A tyrosine on the N-terminal strand, beside a hydrophobic helical surface, marked the site on the addiction module toxin RelE (Patescibacteria group) against which variants of an antibody Fv were compared. All structures and outcomes were computed, and none came from a binding measurement.

Target sequence: MNLSYTPQAVKQIQKLPQAEKKKVIRKLELLVTDPKVGKPLKGELEGLYSLRAWPYRIIYKIKSSTIIIYSVAHRQSAYRK

Starting Fv: VH: QVQLQESGPGLVKPSETLSLTCTVSGFSVSSYNLHWVRQAPGKGLEWLGVIYPSGSTNYNTPFTSRLTISVDTSKNQFSLKLSSVTAADTAVYYCARTGGIVIAHWGQGTLVTVSS VL: EIVLTQSPDFQSVTPKEKVTITCRASQSVIFFLHWYQQKPDQSPKLLIKHAWDPMSGIPSRFSGSGSGTDFTLTINSLEAEDAATYYCQQNLALLWTFGQGTKLEIK

Each chain was numbered sequentially. Every candidate was compared with the parent sequence, the best design up to that point.

Light-chain p.Ile30Tyr, in CDR-L1, underperformed in silico. The isoleucine had rested against target Val10, Ile13 and Gln14. The tyrosine could not be placed reliably, so no contacts were available to explain the result.

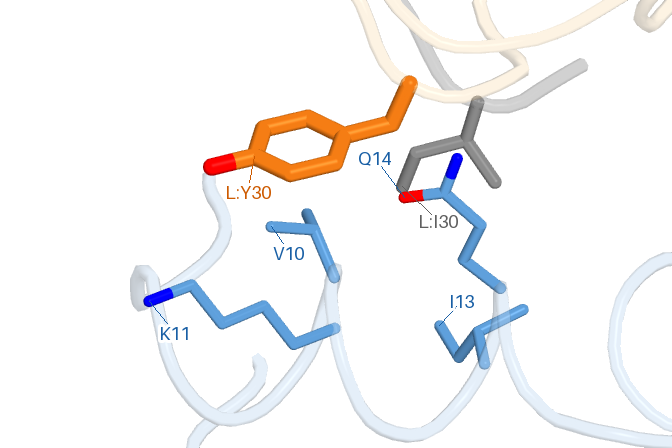
Light-chain p.Ile30Tyr with target Val10, Ile13 and Gln14, the old side chain in gray, the new in orange and target residues in blue. Only one of the repeated predictions is pictured each time, with dashes for its possible hydrogen bonds; a bond that most other predictions lack is treated as absent in the text.

Light-chain p.Phe31Leu was predicted to bind more tightly and became the parent sequence. This CDR-L1 position lost target Ile13 but kept Lys21 and Ile25, and light-chain Phe32 now also reached target Ile25. The smaller side chain may have let its neighbour settle against the helix.

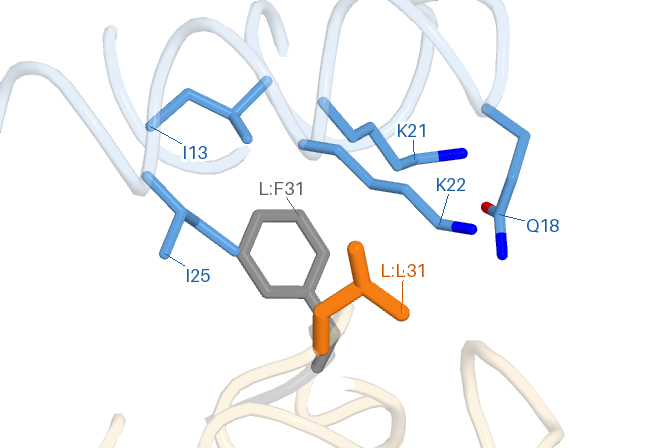
Light-chain p.Phe31Leu with target Ile13, Lys21 and Ile25.

Light-chain p.Trp96Tyr, in CDR-L3, left predicted binding essentially unchanged and was not retained. The tryptophan had made no stable contact, and the tyrosine only grazed target Asn2. A new hydrogen bond from heavy-chain Tyr52 to that asparagine brought no evident benefit.

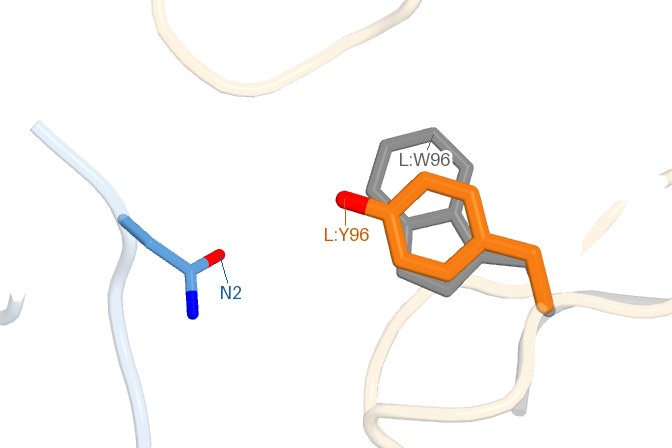
Light-chain p.Trp96Tyr with target Asn2.

Light-chain p.Ile30Gln was expected to be a far weaker binder. In the parent sequence, isoleucine lay against target Ile13, Gln14 and Lys21. The glutamine's position was uncertain, so a loss of hydrophobic packing could only be inferred.

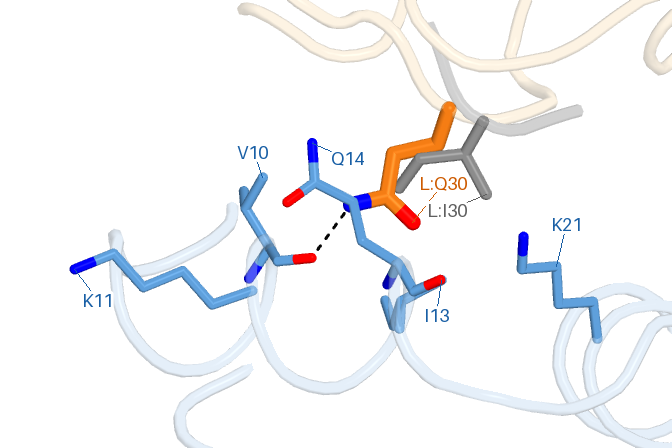
Light-chain p.Ile30Gln with target Ile13, Gln14 and Lys21.

Heavy-chain p.Ser56Glu/light-chain p.Leu95Pro greatly outperformed the parent sequence in silico, and both mutations were carried forward. Where the CDR-H2 serine had made no lasting contact, glutamate hydrogen-bonded to target Ser64 and Ser65, also engaging the backbone of Ser65 and packing against that residue. A carboxylate is well suited to a loop offering several hydrogen-bond donors. Light-chain position 95, in CDR-L3, had no stable contact before or after, and light-chain Ile30 lost target Gln14. The contacts pointed to the glutamate, but this candidate did not separate the two mutations.

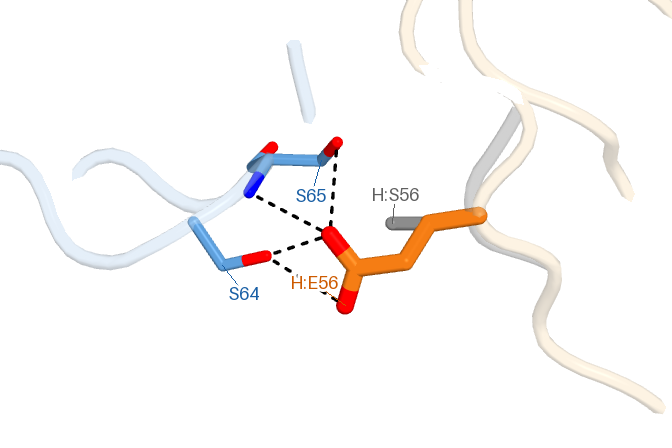
Heavy-chain p.Ser56Glu with target Ser64 and Ser65, the old binder superposed on the new pose.

For light-chain p.Lys49Asp, the predicted effect was strongly negative. The framework lysine's salt bridge to target Glu29 disappeared, and aspartate found no partner. Light-chain Trp52 shifted from target Lys22 to Gln18, and a new salt bridge between light-chain Asp53 and target Lys22 did not compensate. Placing a negative charge near the glutamate probably added repulsion.

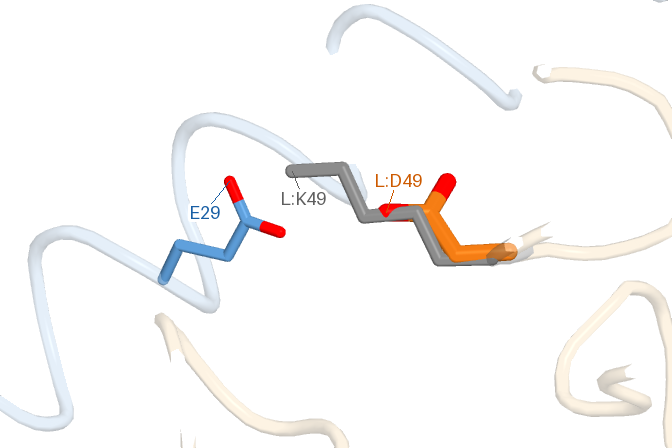
Light-chain p.Lys49Asp with target Glu29.

Heavy-chain p.Glu56Thr was predicted to bind more weakly. The hydrogen bonds to target Ser64 and Ser65 gave way to a glancing contact with Ser65, suggesting that threonine was too short to engage the loop.

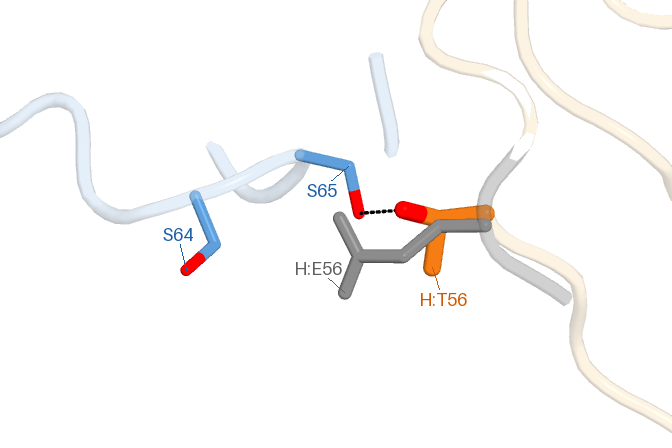
Heavy-chain p.Glu56Thr with target Ser64 and Ser65.

Heavy-chain p.Glu56Asn was expected to hurt. Asparagine kept a hydrogen bond to target Ser64 but none to Ser65, and heavy-chain Tyr52 lost target Met1. A shorter, neutral amide apparently replaced the carboxylate only in part.

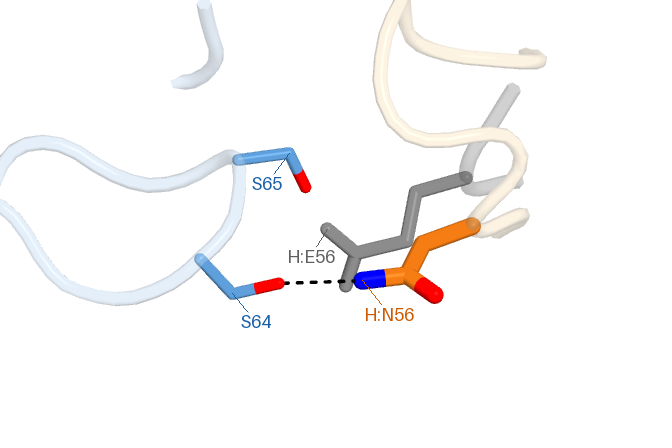
Heavy-chain p.Glu56Asn with target Ser64 and Ser65.

Light-chain p.Ile30Met underperformed by a wide margin in silico. Methionine still touched target Val10 and Ile13, exchanging Lys21 for Tyr5. These contacts did not explain so large a penalty, although isoleucine's compact, branched shape may have mattered as well as its hydrophobicity.

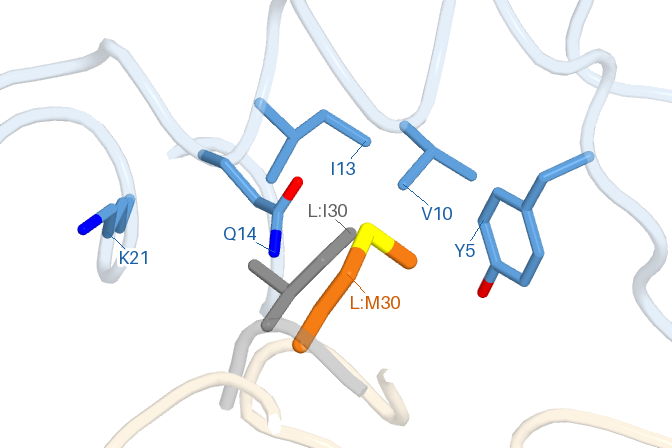
Light-chain p.Ile30Met with target Tyr5, Val10, Ile13 and Lys21.

Light-chain p.Phe32Tyr, in CDR-L1, had a negative predicted effect. The ring stayed against target Tyr5 and Ile25 and gained a hydrogen bond to Tyr5, but lost Leu28. Elsewhere, light-chain Leu31 reached target Lys22 and light-chain Ser67 bonded to target Lys21, while heavy-chain Ile101 and light-chain Ile30 lost target Glu29 and Lys21, respectively. Accommodating the hydroxyl probably cost more in packing than the new bonds returned.

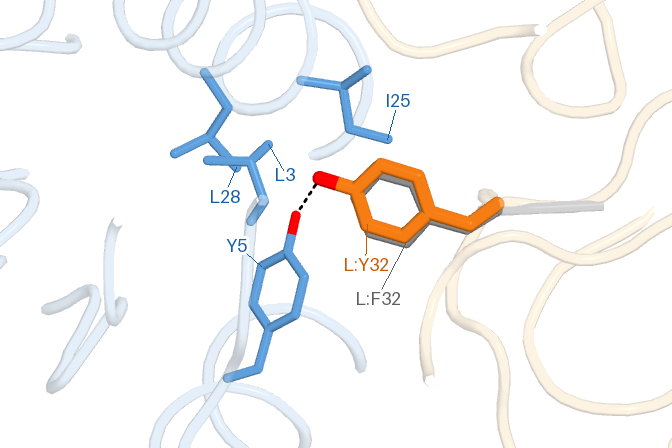
Light-chain p.Phe32Tyr with target Tyr5, Ile25 and Leu28.

Heavy-chain p.Asn33Leu, in CDR-H1, was expected to be a weaker binder. A hydrogen bond to the backbone of target Met1 was replaced by packing against Met1 and Asn2. Heavy-chain Tyr52 lost target Met1, and heavy-chain Glu56 lost part of its hold on target Ser65. New light-chain contacts with target Gln14 and Arg26 did not offset this, suggesting that the target's N-terminus preferred a polar partner here.

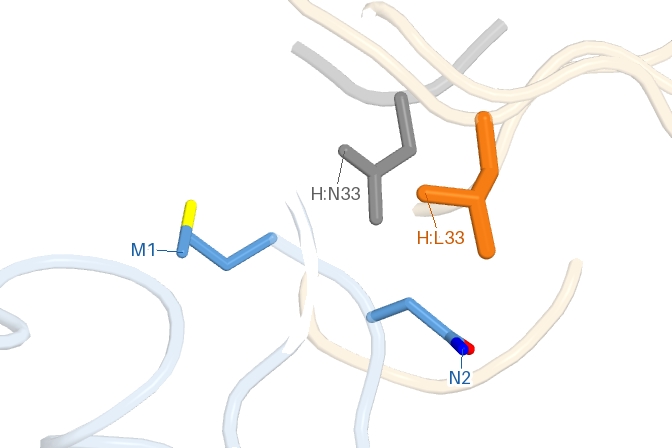
Heavy-chain p.Asn33Leu with target Met1 and Asn2.

With heavy-chain p.Glu56Leu, the Fv was predicted to bind much more weakly. Leucine touched target Ser64 and Ser65 but could form none of the glutamate's hydrogen bonds. Covering their hydroxyls with a nonpolar group was probably costly.

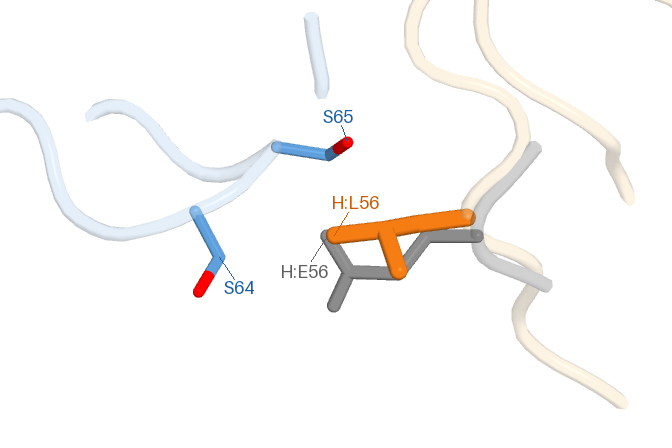
Heavy-chain p.Glu56Leu with target Ser64 and Ser65.

Heavy-chain p.Glu56Asn/light-chain p.His50Trp underperformed severely in silico. The asparagine made no stable contact with the target's serine loop. In CDR-L2, tryptophan kept the histidine's contact with target Ile25 and added packing and a hydrogen bond with Glu29. Light-chain Ile30 regained target Gln14, but other packing against target Met1, Ile25 and Glu29 was lost. Because the asparagine alone had cost less, the bulky indole may have added to the penalty, although it was not tested separately.

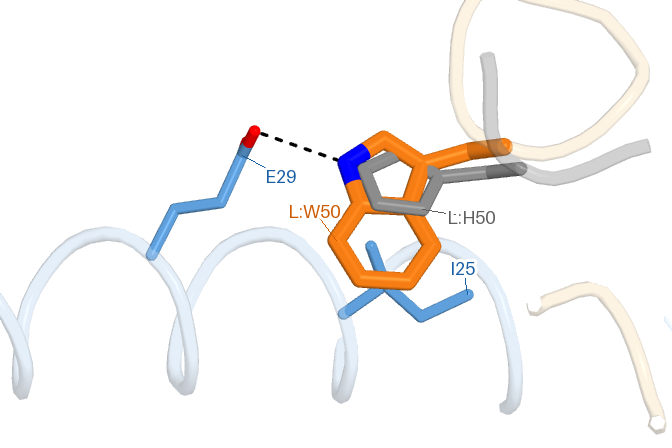
Light-chain p.His50Trp with target Ile25 and Glu29.

Heavy-chain p.Tyr52Leu/light-chain p.Phe32Tyr was expected to hurt greatly. The CDR-H2 leucine kept target Asn2 but lost Met1 and Ser65, while the light-chain tyrosine again traded target Leu28 for a hydrogen bond to Tyr5. Heavy-chain Glu56 lost several loop contacts, although the backbone of heavy-chain Ser54 bonded to target Ser65. Disturbing both regions together may have compounded the cost.

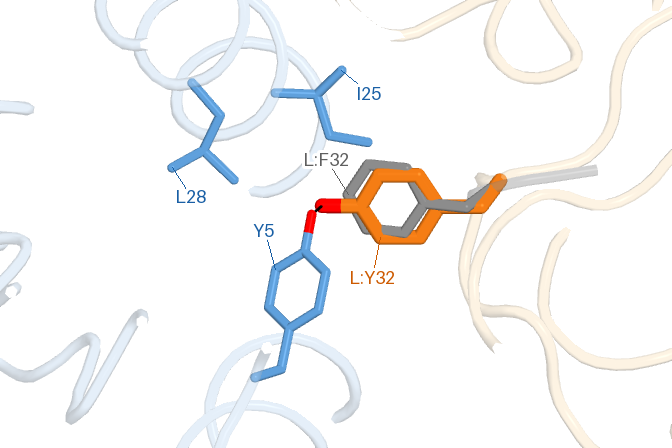
Light-chain p.Phe32Tyr with target Tyr5, Ile25 and Leu28.

Heavy-chain p.Ile101Tyr, in CDR-H3, had a positive predicted effect and entered the parent sequence. Isoleucine had touched target Leu3, Glu29 and Val32. Tyrosine packed against target Asn2, Leu3 and Val32 and hydrogen-bonded to Asn2 and the Leu3 backbone, while its own backbone bonded to Glu29. A ring with a polar tip seemed to suit this junction of strand and helix, even though light-chain Lys49 lost its salt bridge to target Glu29.

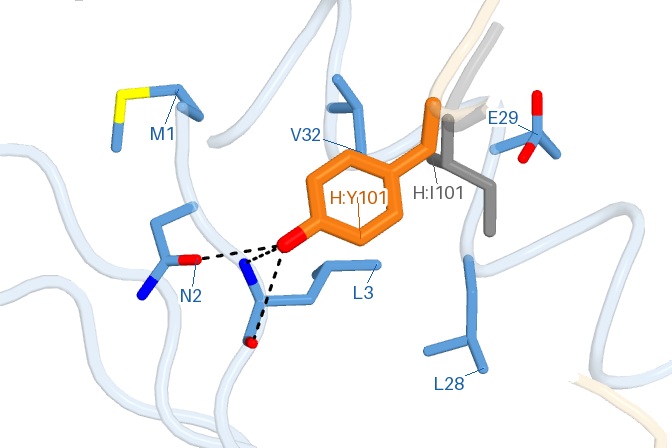
Heavy-chain p.Ile101Tyr with target Asn2, Leu3, Glu29 and Val32.

Light-chain p.Ile30Phe was predicted to bind far more weakly. Phenylalanine kept target Val10 and reached Gln14, but lost Ile13 and Lys21. Although light-chain Trp52 gained target Gln18, light-chain Ser28 lost its bond to target Gln14, and light-chain Phe32 left target Ile25 and Leu28. The ring probably pushed CDR-L1 out of place.

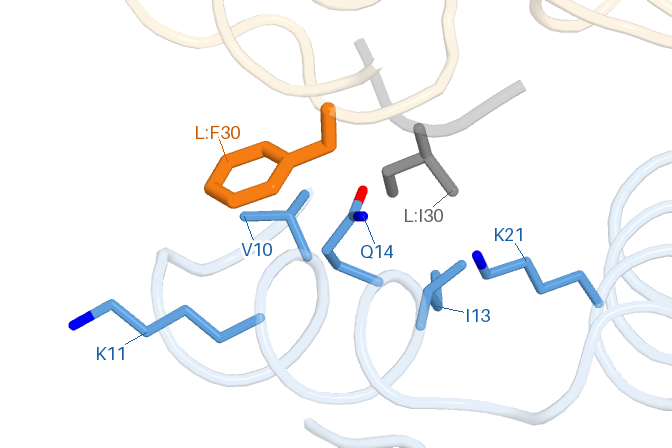
Light-chain p.Ile30Phe with target Val10, Ile13, Gln14 and Lys21.

Heavy-chain p.Tyr52Leu performed about as well as the parent sequence in silico and was not retained. Leucine kept target Asn2 and Ser65 but lost Met1, and heavy-chain Glu56 lost its hydrogen bonds. Compensation may have come from a backbone bond between heavy-chain Ser54 and target Ser65, and from heavy-chain Tyr101 packing against target Leu28 and Glu29.

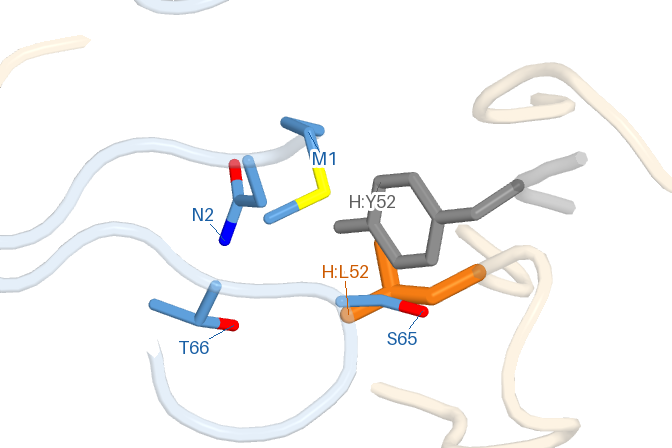
Heavy-chain p.Tyr52Leu with target Met1, Asn2 and Ser65.

The best design combined heavy-chain p.Ser56Glu/p.Ile101Tyr with light-chain p.Phe31Leu/p.Leu95Pro. It far outperformed the starting Fv in silico, and its interface was predicted with confidence.

Final Fv: VH: QVQLQESGPGLVKPSETLSLTCTVSGFSVSSYNLHWVRQAPGKGLEWLGVIYPSGETNYNTPFTSRLTISVDTSKNQFSLKLSSVTAADTAVYYCARTGGYVIAHWGQGTLVTVSS VL: EIVLTQSPDFQSVTPKEKVTITCRASQSVILFLHWYQQKPDQSPKLLIKHAWDPMSGIPSRFSGSGSGTDFTLTINSLEAEDAATYYCQQNLALPWTFGQGTKLEIK

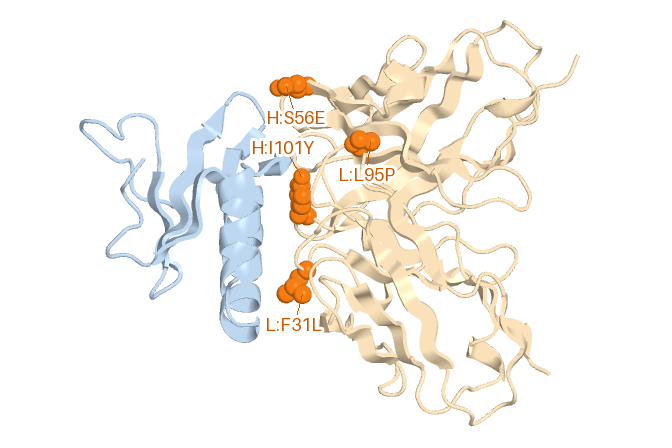
The final complex, with the target in pale blue, the binder in pale orange and side chains differing from the start as orange spheres.

Against the target's N-terminus and serine loop, the predictions favored hydrogen-bonding side chains. These were heavy-chain Asn33 for the target Met1 backbone, heavy-chain Tyr101 for target Asn2, Leu3 and Val32, and heavy-chain Glu56 for target Ser64 and Ser65, where shorter or nonpolar replacements all fell behind. Heavy-chain position 52 tolerated leucine in the final background, and the contribution of light-chain Pro95 remained unresolved.

Against the target's helices and Tyr5, the predictions favored closely fitted hydrophobic side chains: light-chain Ile30, Leu31 and Phe32. On the light chain, they argued against aromatic or long, flexible residues at position 30, a hydroxyl at position 32 and an acid at position 49, near target Glu29. Added hydrogen bonds were not expected to help when they came at the expense of CDR-L1 packing.